The target is a nucleotidyltransferase domain-containing protein. The site on it spans an acidic stretch of strand and loop, a hydrophobic patch where helices meet a strand, and a polar rim.

Target sequence: MGFKIGLAEKRKERLERELNRLVPEIIRLGVEKIILFGSLSSNEIHKASDIDLVVVQKTKKRFLERLDEFYNYLKPNVAVDIFVYTPEEFNGMKDRNSFIKYALNKGRIIYEK

The starting binder, a 70-residue miniprotein with three helices: MSKLARAFLKALTELERETNPAKRRELIRRFENIADQVLKRIERDEVSREERRAFRRAFIAFDHLLEQLQ

Predicted starting complex, target first:
Amino acid sequence: MGFKIGLAEKRKERLERELNRLVPEIIRLGVEKIILFGSLSSNEIHKASDIDLVVVQKTKKRFLERLDEFYNYLKPNVAVDIFVYTPEEFNGMKDRNSFIKYALNKGRIIYEK
Amino acid sequence: MSKLARAFLKALTELERETNPAKRRELIRRFENIADQVLKRIERDEVSREERRAFRRAFIAFDHLLEQLQ
């Protein structure tokens, strides 16, 4: 019992260290907002990733190109999913898009410019 | 990554770059057909954790692209 609790706490610490490494690097790319959701913010079963982020960024790049750029730059050490939306996309979708609403409902804003 | 996961991501990339409306409709149908196969494999627990992450990203990206077309 004690060993199991200790392992869970060490895993949480590892994910928090990685998040603390990633956030400043994401900010360096020039972003307006970072929303954390997923396993660090919920107890959902069968999650595919350890850290889930929605990032709001002013960009003219296509959606998939933004994702590739972020992953190539950040090189995460844990399973991280990052989704990058422009301010116009985010603001236009936050009241109607089920994924964005989920991220806002189950997550928290960890950075806002 | 499996051949199915690669086909799924390729179809999504092609859809994002396509500007012809008739070709877009064809790519959407192709994506949906591949998506049905993916969902069946997920339901049968036949996908790795890495593949599941790739499929999840593709589904979310597809949803976003459909929003842009409306």
């Amino acid at each position: 019992m004690g060993f199991k609790i200790g392992l869970a706490e060490k895993r949480k610490e590892r994910l928090e260290r990685e998040l603390n490494r990633l956030v400043p690097e994401i900010i360096r790319l020039g972003v307006e907002k970072i929303i954390l959701f997923g396993s660090l913010s919920s107890n959902e079963i069968h999650k595919a990733s350890d850290i889930d982020l929605v990032v709001v960024q002013k960009t003219k790049k296509r959606f998939l190109e933004r994702l590739d750029e972020f992953y190539n730059y950040l090189k995460p050490n844990v399973a991280v999913d990052i989704f990058v939306y422009t301010p116009e996309e985010f603001n236009g979708m936050k009241d109607r898009n089920s994924f964005i609403k989920y991220a806002l409902n189950k997550g928290r804003i960890i950075y806002e410019k | 990554m499996s051949k199915l996961a690669r086909a799924f991501l390729k179809a999504l990339t092609e859809l994002e770059r396509e500007t012809n409306p008739a070709k877009r409709r064809e790519l959407i149908r192709r994506f949906e057909n591949i998506a049905d196969q993916v969902l069946k494999r997920i339901e049968r627990d036949e996908v790795s954790r890495e593949e599941r992450r790739a499929f999840r990203r593709a589904f979310i990206a597809f949803d976003h692209l459909l929003e842009q077309l409306q």

All structures and outcomes here were computed, with no binding measurements behind them.

At the start, binder helix 3 lay across the site. Its arginines met the target's D50, D52 and D81, its middle covered F63, F83 and F99, and its far end reached R96 and N97 on the rim. Helix 1 touched the target around R62 and L64.

Round 1 made four changes: E to D at position 16, R to L at 52, R to K at 53 and I to M at 60. Binder E16 had hydrogen-bonded to the target backbone at F63 and L64, R53 had paired with D81, and I60 had rested on F83 and F99. R52 had no steady partner. Once these changes were introduced, the binder became a far weaker one in the prediction, with no dependable placement on the target. Shortening E16 and R53 may have put their partners out of reach, but no single change could be blamed.

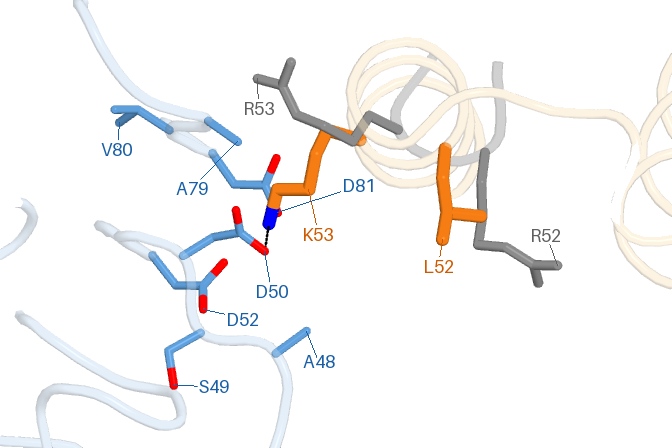
R to K at 53 and R to L at 52 near target A48, D50 and D81, with old side chains gray, new ones orange and target residues blue. Each close-up shows one of several predicted models, with close polar atoms joined by dashes; the text follows the consensus of the predictions, so the two can differ.

Round 2 tried I to E at position 60 and H to M at 64. Binder I60 had covered target F83 and F99, while H64 sat among F63, Y85, E89 and M93. Here's what the pair did: it sharply lowered predicted affinity. No reliable pose emerged. Burying a charge against phenylalanines was a likely cost, though losing the ring at 64 could also have mattered.

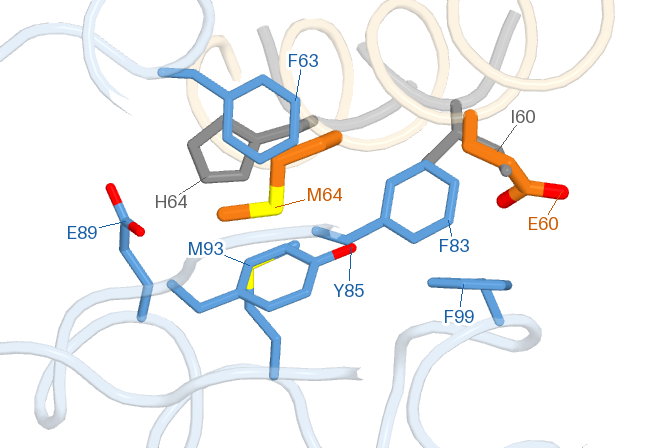
H to M at 64 and I to E at 60, with target F63, F83, Y85 and F99.

Round 3 changed E to M at position 16 and R to G at 56. Binder E16 had bonded to the target backbone, and R56 had formed salt bridges with D52 and D81. Of the running best and this variant, the better predicted binder was by far the running best, still the starting design. The variant's placement was uncertain. Neither replacement side chain can make those polar bonds, and glycine may also have loosened the helix.

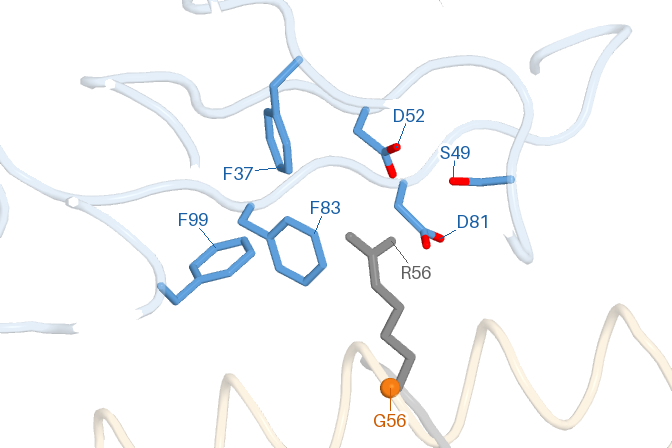
R to G at 56, laid onto the earlier design's pose, near target D52 and D81.

Round 4 changed only R to S at position 53. The arginine had lain along target A48, S49 and A79, bonded to the V80 backbone and paired with D81. With serine in place, the binder was predicted to be weaker, and its pose was unresolved. Serine probably lacked both the reach and the charge for this acidic stretch.

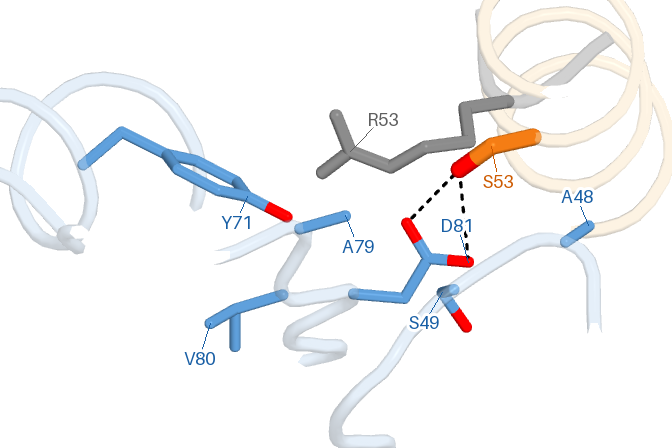
R to S at 53, with target A48, V80 and D81.

Round 5 tried I to W at position 60, the residue against target F83 and F99. The change greatly lowered modelled affinity and left no trustworthy pose. Tryptophan is hydrophobic too, so its bulk was the likely problem.

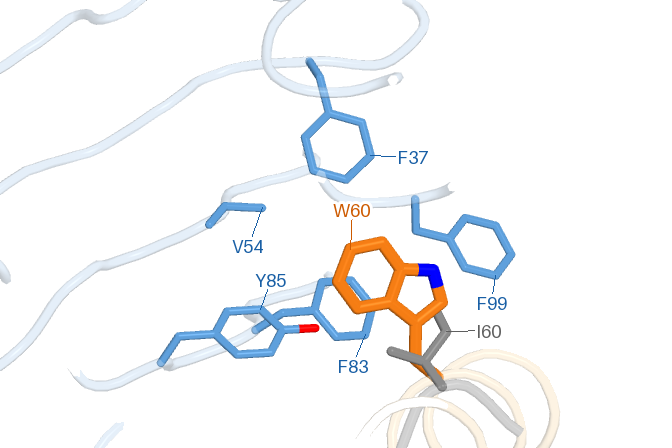
I to W at 60, with target F37, F83 and F99.

Round 6 changed H to Y at position 64, where histidine had touched target F63, Y85, E89 and M93. Of the two designs, the better predicted binder was the variant, which became the running best. Tyrosine kept the packing on F63, Y85 and E89 and added a hydrogen bond to E89. A larger ring with a hydroxyl seemed to suit this border between aromatic and charged residues, even though the M93 contact and some helix 1 contacts with target L64 lapsed.

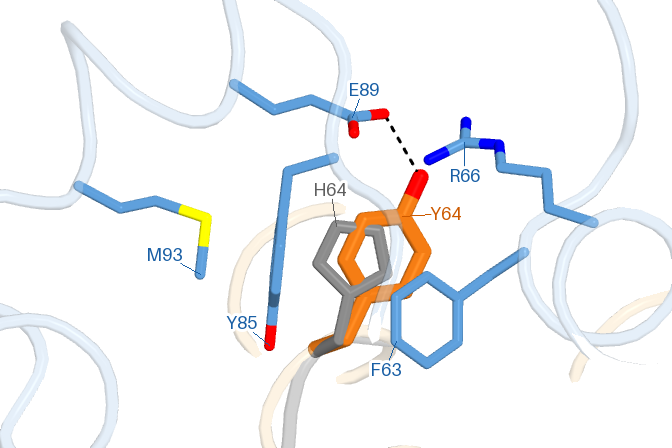
H to Y at 64, with target F63, Y85 and E89.

Round 7 combined D to E at position 63 with E to R at 67. Both old residues had hydrogen-bonded to target N97, and E67 had also touched M93 and paired with R96. Once both changes were in, the binder became far weaker by prediction and could not be placed reliably. Repulsion between the new arginine and target R96 was a plausible cause, although neither change was tested alone.

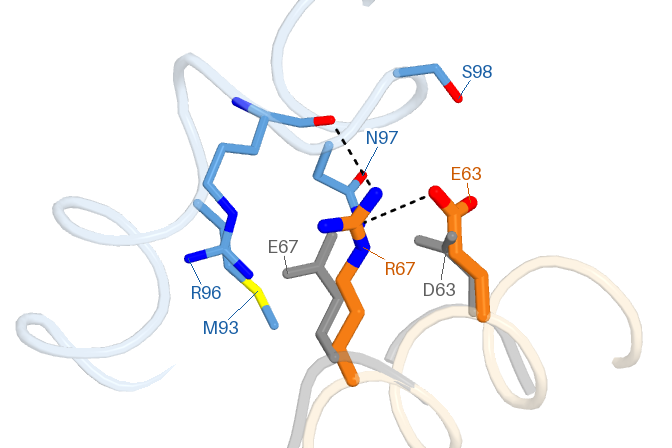
E to R at 67 and D to E at 63, with target R96 and N97.

Round 8 changed K to R at position 23, a helix 2 residue with no lasting target contact. This left predicted affinity about the same. Arginine kept the charge and found no partner either.

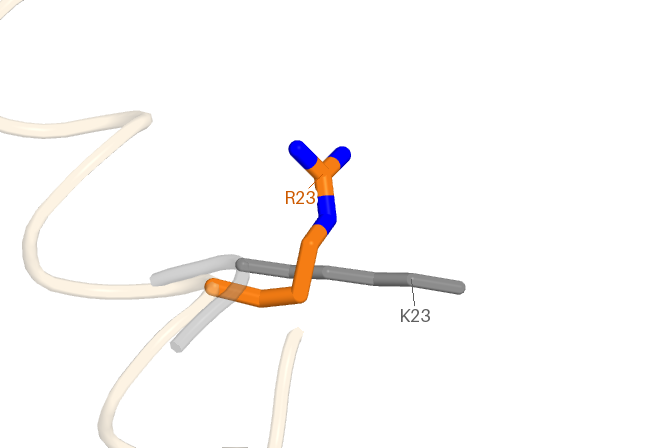
K to R at 23, with no target residue near enough to draw.

Round 9 changed T to Q at position 13, which had only grazed target L64. Between the running best and the variant, neither was clearly the better predicted binder, so threonine stayed. Glutamine also just brushed L64, apparently gaining nothing from its length.

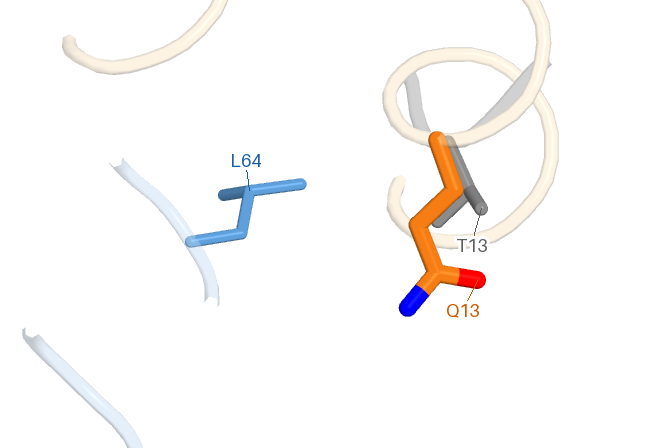
T to Q at 13, beside target L64.

Round 10 tried R to Q at position 49 and Y to L at 64. Binder R49 had bonded to the target's A48 backbone and paired with D50, while Y64 had engaged F63, Y85 and E89. With these changes, the binder became much weaker in the model, with no convincing pose. Losing the ring and hydroxyl at 64, the charge at 49, or both could account for it.

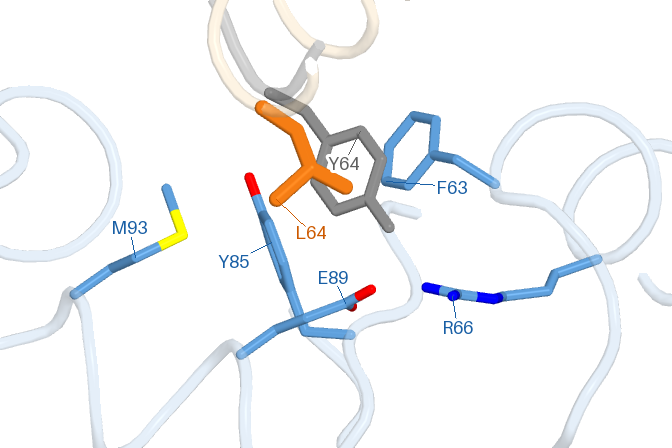
Y to L at 64, with target F63, Y85 and E89.

Round 11 changed L to T at position 39, A to I at 61, E to D at 67 and L to I at 69. Binder A61 had touched target F63, and E67 had met M93, R96 and N97. The other two had no steady contacts. Together the changes raised predicted affinity, and all four were carried forward.

Binder I61 now reached target L64 and L67 as well as F63, D67 kept the glutamate's partners, and T39 and I69 stayed uninvolved. Elsewhere, E16 regained its bond to the target's L64 backbone and Y64 its contact with M93, while R53 lost its bonds to V80 and D81. Filling hydrophobic space at 61 was an appealing explanation, but that change was never isolated.

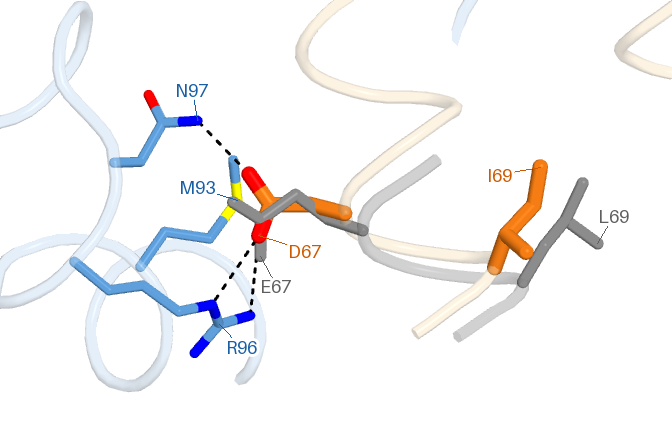
E to D at 67 and L to I at 69, with target M93, R96 and N97.

Round 12 changed R to K at position 56 and Q to E at 68. Binder R56 had bridged target D52 and D81, and Q68 had skimmed E89. Of the two designs, the running best was the better predicted binder. Lysine kept both salt bridges, E68 had no steady contact, and R53 even recovered its bonds to V80 and D81, so the contacts did not readily explain the drop. Lysine's more limited hydrogen bonding, or a new acid near target E89, may have contributed.

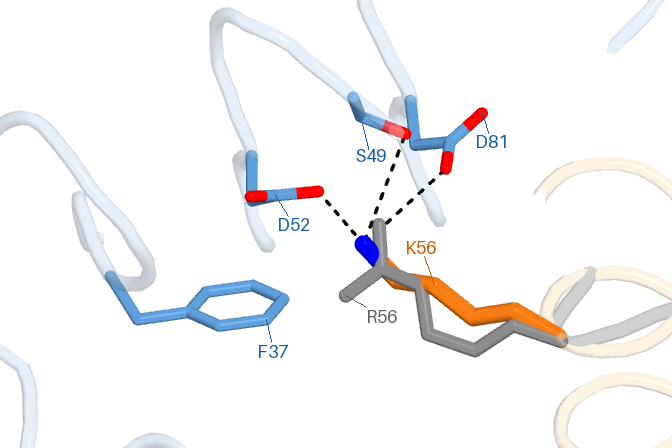
R to K at 56, with target D52 and D81.

Round 13 changed D to N at position 67, where aspartate had engaged target M93, R96 and N97. Once the amide was introduced, the binder was predicted to be weaker. N67 made only glancing contact with N97, and Y64 lost M93, although R53 gained salt bridges to D52 and D81. Since aspartate and asparagine are nearly the same size, the lost charge pairing with R96 was the likely cause.

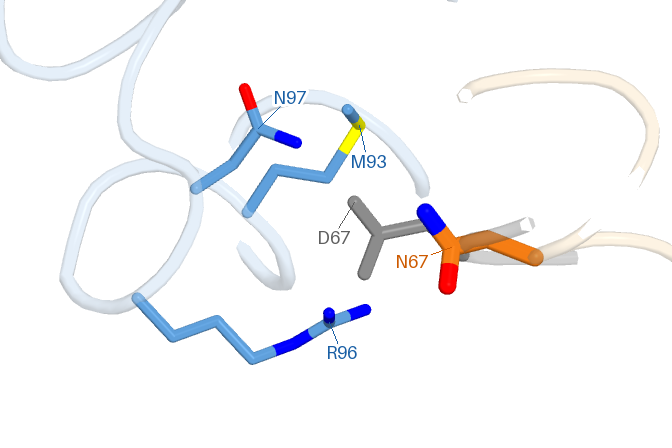
D to N at 67, with target M93, R96 and N97.

Round 14 changed V to A at position 38, on helix 2 and off the interface. Here's what that did: it raised computed affinity, and the variant became the running best. Alanine made no target contact either, so the interface offered no explanation. Its greater preference for helices may have steadied the fold.

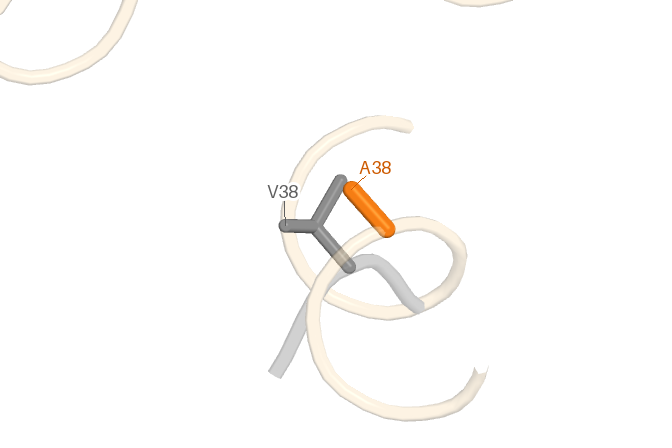
V to A at 38, with no target residue near enough to draw.

Round 15 tried F to M at position 8 and N to A at 33, neither of which had a regular target partner. The better predicted binder of the two was the variant, and both changes were kept. The new residues also stayed clear of the target, and R53 lost its packing on A79. The benefit was presumably indirect, perhaps through helix stability or the binder's own packing.

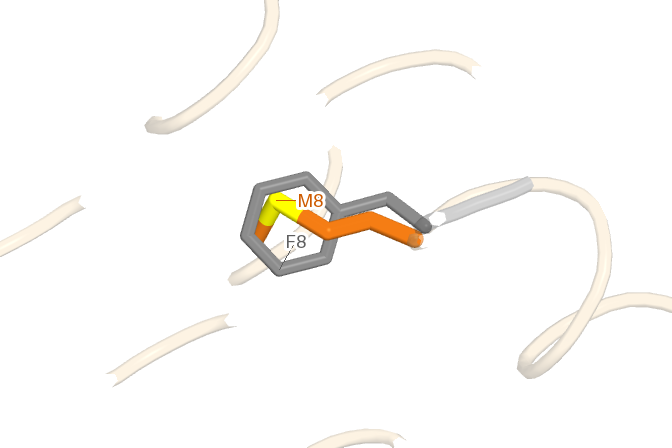
F to M at 8, with no target residue near enough to draw.

Round 16 changed K to S at position 10 and E to Q at 14, both on helix 1 without steady target contacts. The binder became neither tighter nor weaker in the prediction, and the running best stood. Neither new residue engaged the target, though R53 touched A79 again.

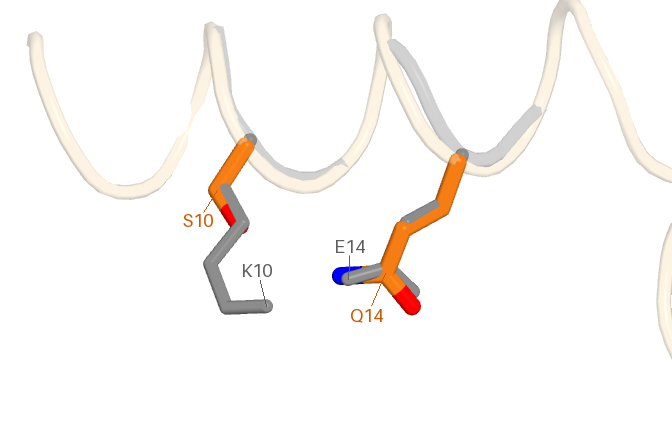
K to S at 10 and E to Q at 14, with no target residue near enough to draw.

Round 17 changed R to L at position 17, R to A at 53, R to K at 56 and Q to D at 68. Binder R17 had paired with target E65 while lying against the like-charged R62. R53 by now bridged D50, D52 and D81, R56 shared the latter two, and Q68 brushed E89 and M93. The set lowered predicted affinity.

L17 still touched R62, but A53 and K56 had no stable contacts, and D68 only grazed R96. Binder E16 traded its backbone hydrogen bond with R62 for a salt bridge, and I69 reached E89. Losing so much charge pairing at the acidic stretch probably outweighed these additions, though the changes could not be separated.

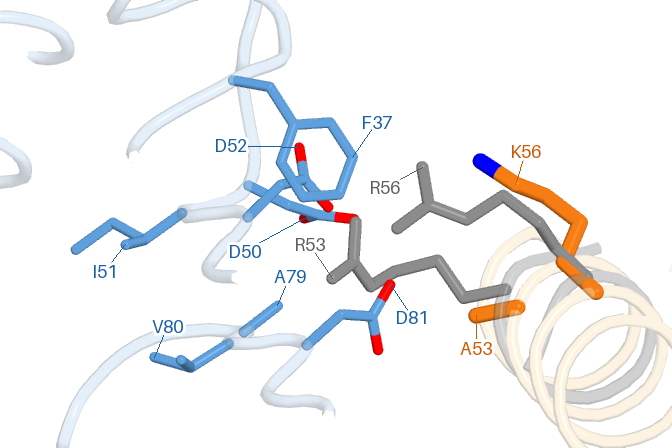
R to A at 53 and R to K at 56, with target D50, D52 and D81.

The best design overall came from round 15 and was predicted to bind far better than the start, with a confidently modelled interface. It carried the new residues M8, A33, A38, T39, I61, Y64, D67 and I69.

Final sequence: MSKLARAMLKALTELERETNPAKRRELIRRFEAIADQATKRIERDEVSREERRAFRRAFIIFDYLLDQIQ

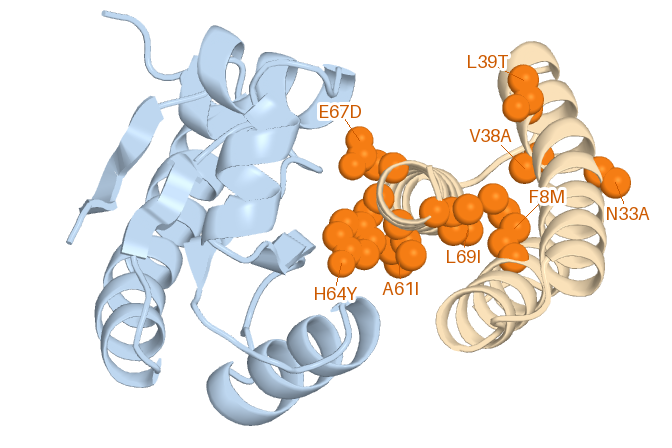
The final complex, with the target pale blue, the binder pale orange and side chains that differ from the start as orange spheres.

Against this target, the predictions favored a helix whose chemistry shifts along its length. At one end, binder arginines at 53, 56 and 57 met the target's acidic D50, D52 and D81, with R49 holding the A48 backbone. In the middle, medium-sized hydrophobic residues suited the patch: isoleucine at 60 on target F83 and F99, and at 61 on F63, L64 and L67. Tyrosine at 64 supplied both aromatic packing and a hydrogen bond to target E89. At the rim, binder D63 bonded to N97 and an acid at 67 paired with R96. From helix 1, E16 held the target backbone at F63 and L64, and R17 paired with E65.

The predictions disfavored a small neutral residue at 53, tryptophan at 60 and loss of the negative charge at 67. Combined changes also argued, less directly, against a charge at 60, a nonaromatic residue at 64, or replacing E16 or R56. Away from the interface, some changes did nothing, while others, such as alanine at 38, improved predicted binding without touching the target.